Side-chain swaps in a minibinder against N-(5'-phosphoribosyl)anthranilate isomerase

The target is bacterial N-(5'-phosphoribosyl)anthranilate isomerase.

Target sequence: MTRVKICGITNLEDALLATEMGADAIGFIFTESPRRITPIKAKAIIHNLPPLVKTVGVFVNEEPARIKEIKSVCGLDLIQLHGDESPEICRDLMPYSIKAFRIQNQRDIKNIKRYQGAVRAILLDTFQKGKAGGTGKTFDWSLAVKAKETGIPVILAGGLGPDNIREAITIVHPYAVDVNSGIEERPGKKDPVLMERLMKKIAEYRIQESEVRRKEK

Starting minibinder sequence: ERMSVLDALAKVQREFEANPENKRLADLFFSGEATPEERAELLKAWGAKLDEFQEREFEAERRR

Predicted starting complex, target first:
């Protein structure tokens, strides 16, 4: 059963809506972004979330000491490293570290092997020249299928939304999907209608997958 | 050098409680005596204060 992370949360209303609709994880961006949030504001949001929902802090090339401070003060569960962080930095943050990769071609997939044992999961995002992520575009999902050969849980990201989520899950069968701009009214504000559509399509996929499995017995 | 998260929190809390109504609501909350309505009012006021602080922090970064 594919899990769901809703990233780029900037306010309590959107956080509560995502959790009510069944999100497994909420993401907060602590680096330069239209979706950036301060640690203190994230702390206040986290304090009001259901306790079994995972909270994820997103960083780009941030000092490990600062990351650990933010994690501790906010009460974050996991750390997503979305920059050029080395396996050694990721290992220092185990068991909380997720390494994100911006994927363009098969060479990018080969680099993932260096992170075995250093991360709890990998996140695969779309590469776009001169951008650090959040491009709204997809990449060749056959590359994500290849990344699963590492045995590391795969979080599929990059341009996901209601109109492509079923196809993405069907092709990749990821551990989780990560959705950000594809369900936004504007950067930093989620659209309740788009979020509801997303979550309903994922729920429908789960039901149909269960029905297919019963027929194949 | 960036202010520590705990130092920033302490600063924002002092600014928040400088308003007597905010101080009153916070005291009721931490004593366990706040009504549901007072808790909701506190949450709204604290959220507004955090938004104000965030805007100041981002503006200060742009000025550098």
């Amino acid at each position: 059963m594919t899990r769901v992370k809703i990233c780029g949360i900037t306010n309590l209303e959107d956080a509560l809506l995502a959790t009510e609709m069944g999100a497994d994880a909420i993401g907060f961006i602590f680096t330069e972004s239209p979706r950036r949030i301060t640690p203190i504001k994230a702390k206040a949001i986290i304090h009001n979330l259901p306790p079994l929902v995972k909270t994820v802090g997103v960083f780009v090339n941030e000092e490990p000491a600062r990351i650990k401070e933010i994690k501790s003060v906010c009460g974050l569960d996991l750390i997503q490293l979305h920059g050029d962080e080395s396996p050694e930095i990721c290992r220092d943050l185990m068991p909380y570290s997720i390494k994100a990769f911006r994927i363009q071609n098969q060479r990018d997939i080969k680099n993932i092997k260096r992170y075995q044992g250093a991360v709890r999961a990998i996140l695969l995002d779309t590469f776009q020249k001169g951008k650090a992520g959040g491009t709204g575009k997809t990449f060749d999902w056959s590359l994500a299928v290849k990344a699963k050969e590492t045995g590391i849980p795969v979080i599929l990201a990059g341009g996901l939304g209601p109109d492509n989520i079923r196809e993405a899950i069907t092709i990749v069968h990821p551990y989780a999907v990560d959705v950000n701009s594809g369900i936004e009214e504007r950067p930093g504000k989620k659209d309740p209608v788009l979020m509801e559509r997303l979550m309903k399509k994922i729920a429908e996929y789960r039901i149909q997958e269960s029905e297919v499995r019963r027929k194949e017995k | 050098e960036r202010m520590s998260v705990l130092d920033a929190l302490a600063k924002v809390q002092r600014e928040f409680e400088a308003n007597p109504e905010n101080k009153r609501l916070a005291d009721l909350f931490f004593s366990g005596e706040a009504t549901p309505e007072e808790r909701a009012e506190l949450l709204k006021a604290w959220g507004a204060k955090l938004d104000e602080f965030q805007e100041r922090e981002f503006e200060a970064e742009r000025r550098r």

All structures and binding effects described here are computed, and they would have to be confirmed by experiment.

Round 1 takes the starting design as the template and makes three swaps in binder helix 3: Leu50→Arg, Asp51→Asn and Phe58→Ile. Leu50 rests on target Ile40, Asp51 forms a salt bridge with target Lys41, and Phe58 covers target Arg36, Ile37 and Thr38. Predicted affinity falls sharply. The variant has no reliable bound position. A charge beside Ile40, a lost salt bridge and a missing ring could each contribute, but their effects cannot be separated.

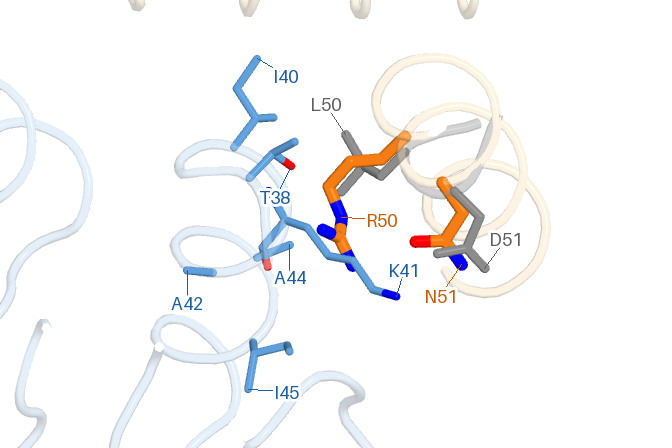
Leu50→Arg and Asp51→Asn overlaid on the template's pose near target Ile40 and Lys41, with old side chains gray, new ones orange and target residues blue. Dashes in these pictures mark polar contacts in a single prediction; a bond that most other predictions lack is treated as absent in the text.

Round 2 combines Leu43→Phe, Asp51→Gly and Phe58→Tyr in the same helix. Leu43 only grazes target Leu12 and Asn48, while Asp51 pairs with target Lys41 and Phe58 lies on the target's Arg36–Thr38 loop. This variant ranks far lower than the template and cannot be placed with confidence. As in round 1, both Asp51 and Phe58 are replaced, which suggests, without proving, that at least one of them matters.

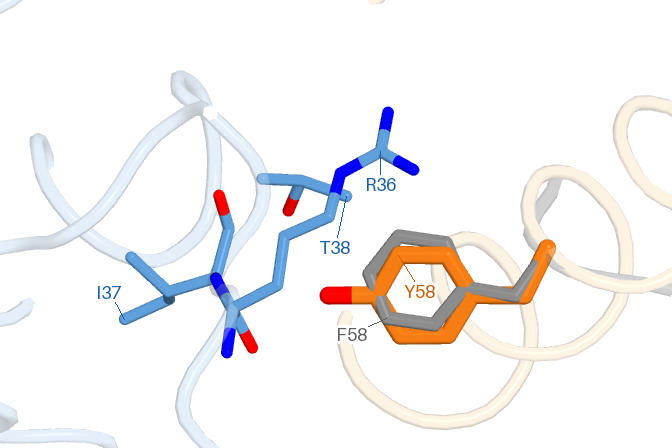
Phe58→Tyr overlaid on the template's pose beside target Arg36, Ile37 and Thr38.

Round 3 makes the single swap Gly47→Phe in helix 3, where the glycine has no lasting contact with the target. Computed binding goes up by a large margin, and the variant becomes the template. The new ring sits against target Leu12, Lys41, Ala44 and Ile45. Binder Val12 also gains contact with target Ile40, and binder Leu50 with target Lys41. The phenylalanine probably covers a largely nonpolar patch that glycine leaves open, and it may also steady the helix.

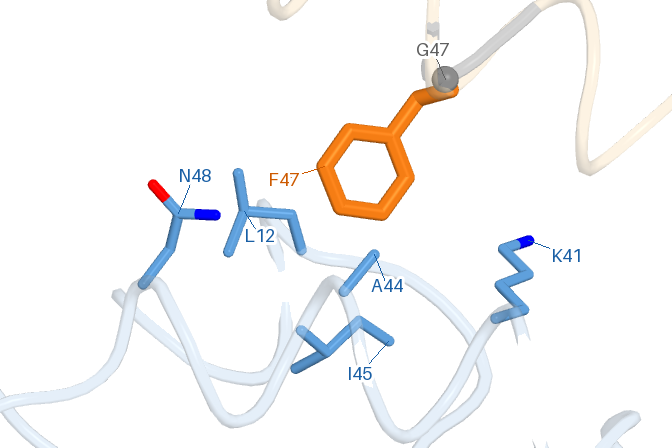
Gly47→Phe with target Leu12, Lys41, Ala44, Ile45 and Asn48.

Round 4 tests Leu50→Tyr, one turn along helix 3, where the leucine now touches target Ile40 and Lys41. The variant underperforms badly in silico. No dependable pose emerges, so the new contacts are unknown. A rigid ring with a polar tip may be too bulky for the space that leucine occupies.

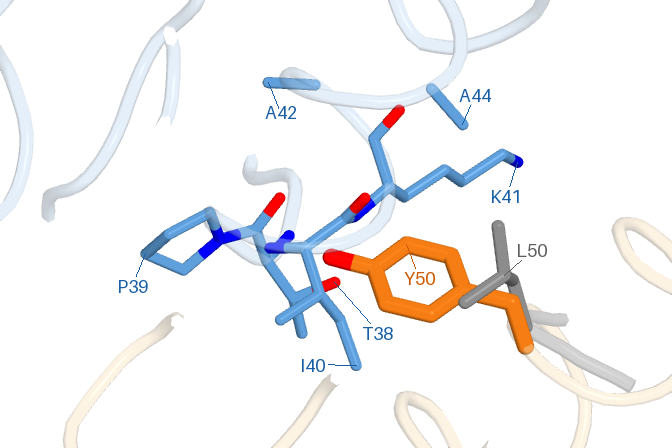
Leu50→Tyr overlaid on the template's pose near target Ile40, Lys41 and Ala44.

In round 5, Phe47→Trp enlarges the binder ring that lies against target Leu12, Lys41, Ala44 and Ile45. Predicted affinity falls. Tryptophan reaches the same residues, but binder Val12 loses target Ile40 and binder Leu50 loses target Lys41. The larger ring seems to fit locally at the expense of close packing elsewhere.

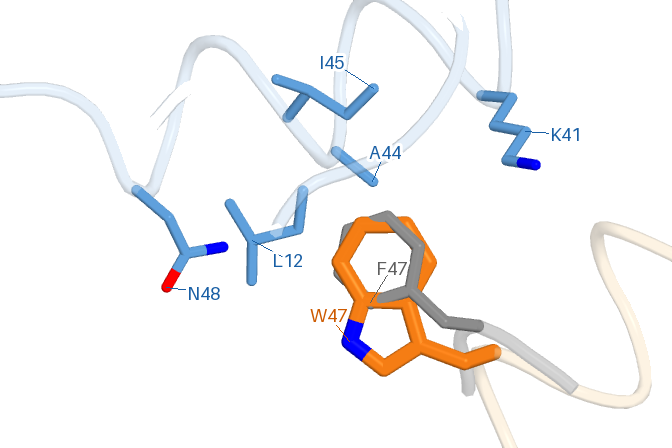
Phe47→Trp among target Leu12, Lys41, Ala44 and Ile45.

Round 6 makes Phe47→Val, replacing the ring on that same target patch with a small branched side chain. Computed binding goes down steeply. Valine makes no persistent contact with the target, so nonpolar character appears to be of little use here without enough reach.

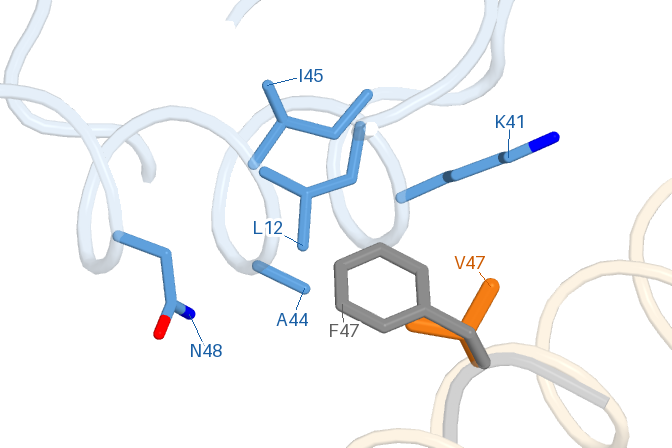
Phe47→Val opposite target Leu12, Lys41, Ala44 and Ile45.

Round 7 introduces Ala8→Arg in binder helix 1, where the alanine just brushes target Ile40. The variant ranks lower than the template. The new arginine lies near target Arg66, which loses both its packing with binder Arg2 and its hydrogen bond to the backbone of binder Met3. Binder Leu50 also parts from target Lys41. Repulsion between the positive charges plausibly unsettles the binder's N-terminal end.

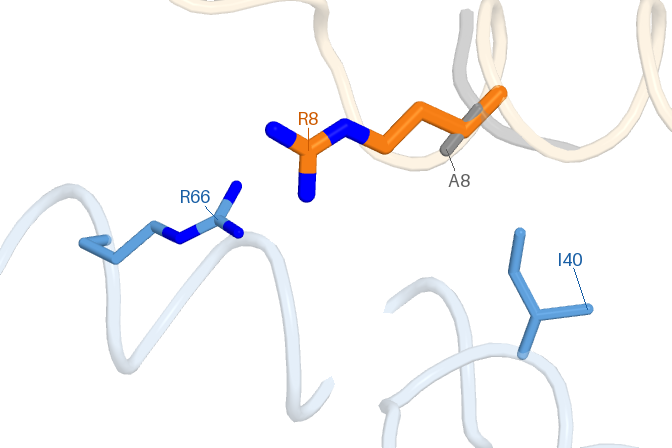
Ala8→Arg with target Ile40 and Arg66.

The swap in round 8 is Val12→Met, at a helix 1 position that leans on target Ile40. In silico, the variant underperforms the template. Methionine still touches Ile40, and the contacts do not explain the decline.

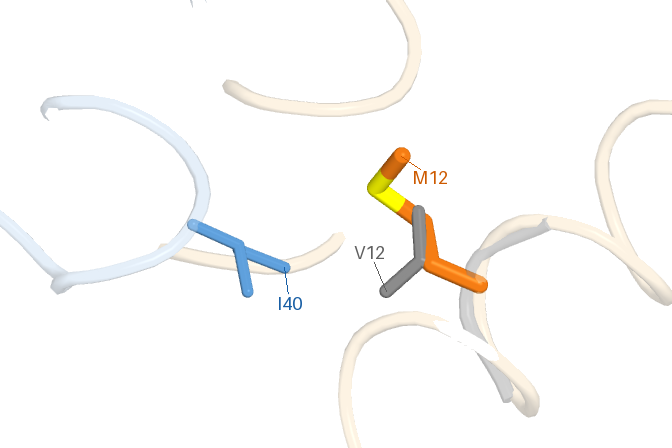
Val12→Met beside target Ile40.

Round 9 tests Phe47→Tyr, adding a hydroxyl to the ring that meets target Leu12, Lys41, Ala44 and Ile45. Predicted affinity falls a long way. Tyrosine keeps Leu12, Ala44 and Ile45 and hydrogen bonds to the backbone of the latter two, but it loses Lys41. Binder Val12 and Leu50 also lose target Ile40 and Lys41, respectively. Accommodating the hydroxyl probably shifts the ring and its helix, at a cost that the new hydrogen bonds do not repay.

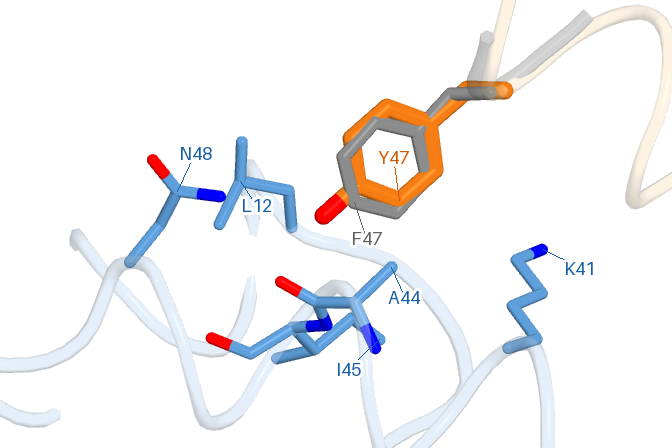
Phe47→Tyr with target Leu12, Lys41, Ala44 and Ile45.

Round 10 brings together Glu17→Leu in helix 1 with Phe47→Gly and Phe58→Trp in helix 3. Glu17 has no regular target partner, Phe47 covers the patch around target Ala44 and Ile45, and Phe58 lies along target Arg36, Ile37 and Thr38. The combination ranks far lower. Neither Leu17 nor Gly47 engages the target, Trp58 keeps the loop contacts, and binder Leu50 loses target Lys41. Undoing the round 3 swap is the likeliest cause, although the other swaps may contribute.

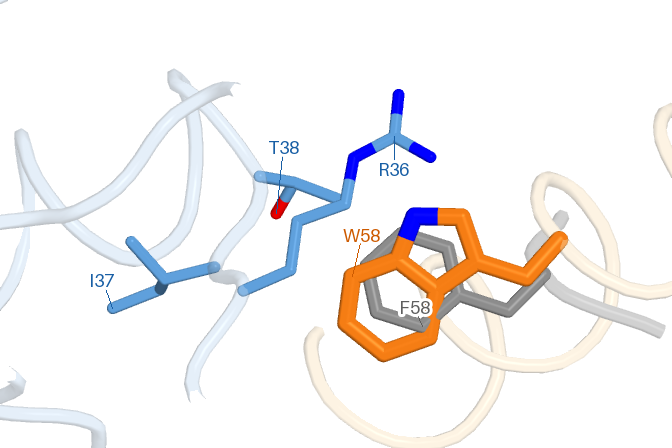
Phe58→Trp against target Arg36, Ile37 and Thr38.

Round 11 makes Val5→Lys near the start of helix 1. The valine nestles among target Pro39, Glu69, Ile70 and Val73, and its backbone hydrogen bonds to Glu69. Computed binding goes down sharply, and no trustworthy pose remains. Although Glu69 offers an opposite charge, the site is mostly nonpolar and probably cannot house a long, charged side chain.

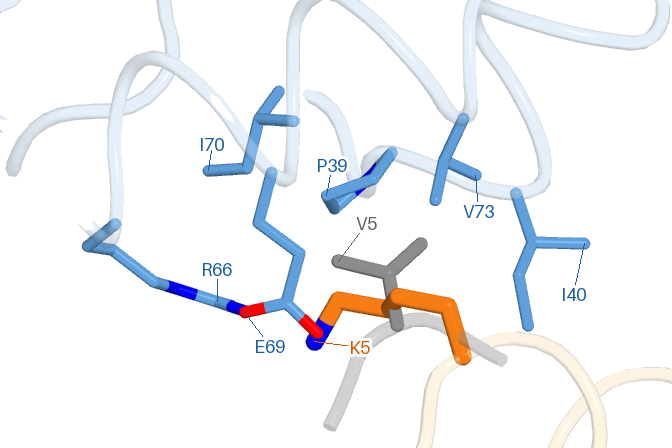
Val5→Lys with target Pro39, Glu69, Ile70 and Val73.

In round 12, Ser4→His alters the binder's N-terminal loop, where the serine makes only faint contact with target Arg66 and Glu69. Predicted affinity is essentially unchanged, and the template keeps its serine. Histidine lies against Glu69 and hydrogen bonds to it. The bond may bring little net gain because it replaces similar bonds to water.

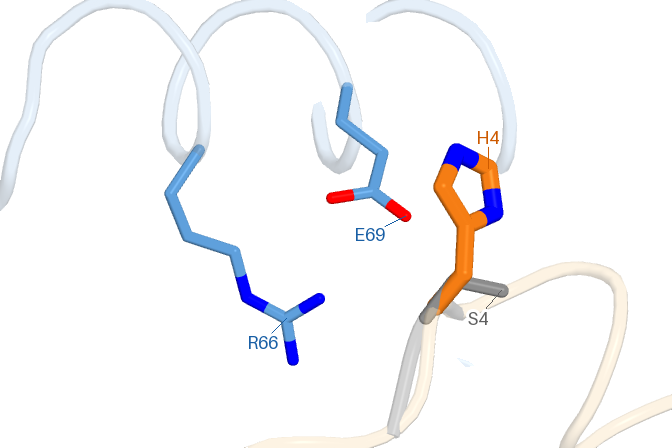
Ser4→His near target Arg66 and Glu69.

Round 13 tests Gln54→Tyr in helix 3. The glutamine rests on target Thr38 and hydrogen bonds to both its backbone and its side chain. The variant ranks much lower than the template. Tyrosine still touches Thr38 but forms neither bond, and binder Phe58 loses target Ile37. The glutamine's hydrogen bonds probably hold this part of the helix against the target loop.

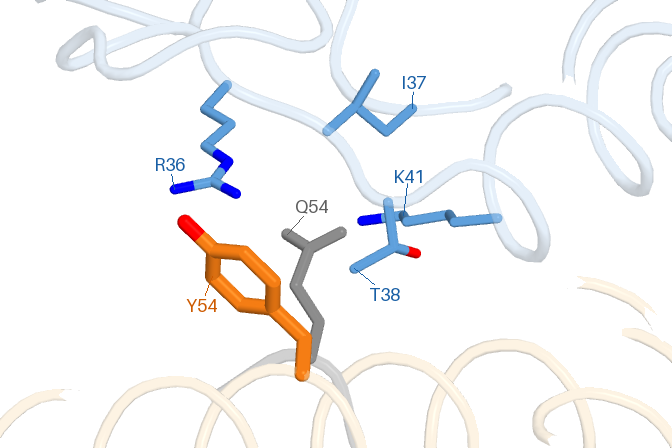
Gln54→Tyr with target Arg36, Ile37, Thr38 and Lys41.

Round 14 combines Trp46→Leu, Gln54→Asp and Glu61→Tyr, all in helix 3. Trp46 skims target Ala44, Gln54 bonds to target Thr38, and Glu61 forms a salt bridge with target Arg36 while lying near the like-charged target Glu32. A large fall in predicted affinity follows. Leu46 still only skims Ala44, and Tyr61 grazes Glu32 with the salt bridge gone. Asp54 touches target Thr38 and Lys41 and bonds to the threonine's side chain, but no longer to its backbone. Binder Phe53 and Glu57 gain contact with Thr38. The lost backbone bond and salt bridge are plausible causes, though neither is isolated.

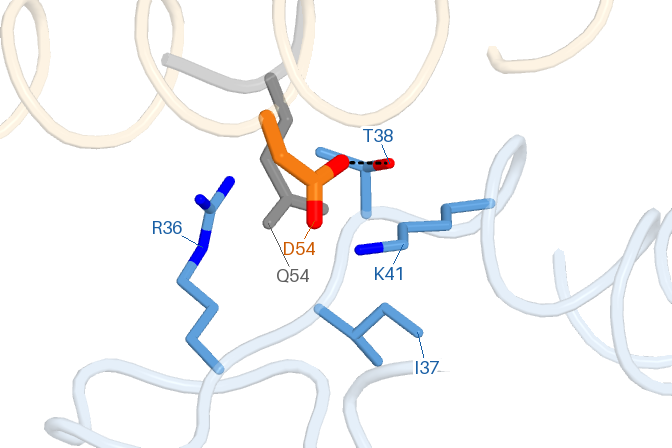
Gln54→Asp with target Arg36, Ile37, Thr38 and Lys41.

Round 15 makes Lys11→Met and Val12→Thr in helix 1, along with Phe30→Arg in helix 2. Val12 touches target Ile40, while Lys11 and Phe30 have no sustained contact with the target. The variant outperforms the template in silico and replaces it. Threonine, similar to valine in size and shape, stays on Ile40, and neither Met11 nor Arg30 engages the target. Binder Phe53 gains contact with target Thr38. A subtle adjustment of the helices could be responsible, but the contacts offer no clear explanation, and no single swap can be credited.

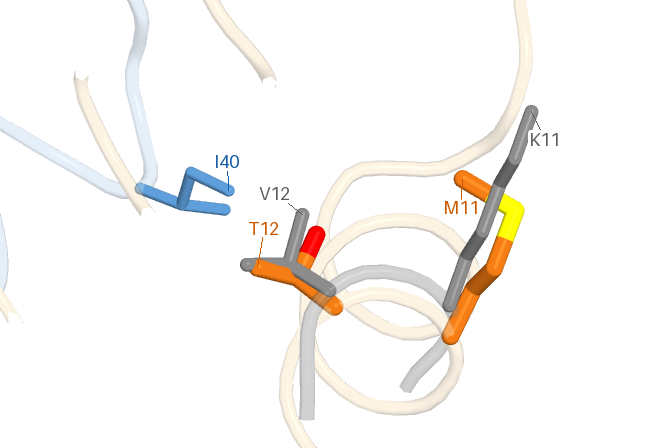
Val12→Thr and Lys11→Met with target Ile40.

The round 15 design is the best overall. It carries Lys11→Met, Val12→Thr, Phe30→Arg and Gly47→Phe, ranks far higher than the starting design, and has a confidently predicted interface.

Final sequence: ERMSVLDALAMTQREFEANPENKRLADLFRSGEATPEERAELLKAWFAKLDEFQEREFEAERRR

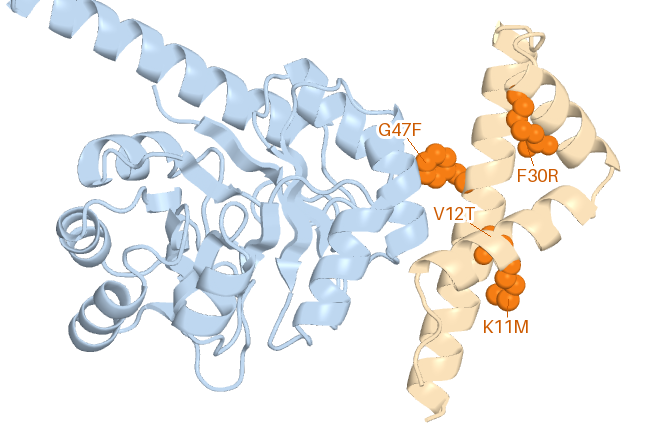
The whole final complex, with the target pale blue, the binder pale orange and the side chains that differ from the start as orange spheres.

For this target, the predictions favor a nonpolar core of well-matched side chains. The clearest preference is for phenylalanine at binder position 47, against target Leu12, Lys41, Ala44 and Ile45. Glycine and valine fail to reach this patch, while tryptophan and tyrosine reach it but give up packing elsewhere. Target Ile40 is surrounded by binder Leu9, Thr12, Leu50 and Phe53, with leucine preferred to tyrosine at position 50 and a small branched residue preferred to methionine at position 12. Binder position 5 favors a compact nonpolar side chain facing target Pro39 and Val73.

Around that core, the predictions favor glutamine at binder position 54, bonded to both the backbone and the side chain of target Thr38. They also support keeping binder Phe58 on the target's Arg36–Thr38 loop and the salt bridges from binder Asp51 and Glu61 to target Lys41 and Arg36, although these positions change only alongside others. The choices to avoid are a positive charge at binder position 5 or 8, tyrosine at position 50 or 54, and trading the close fit of Phe47 for extra bulk or hydrogen bonds.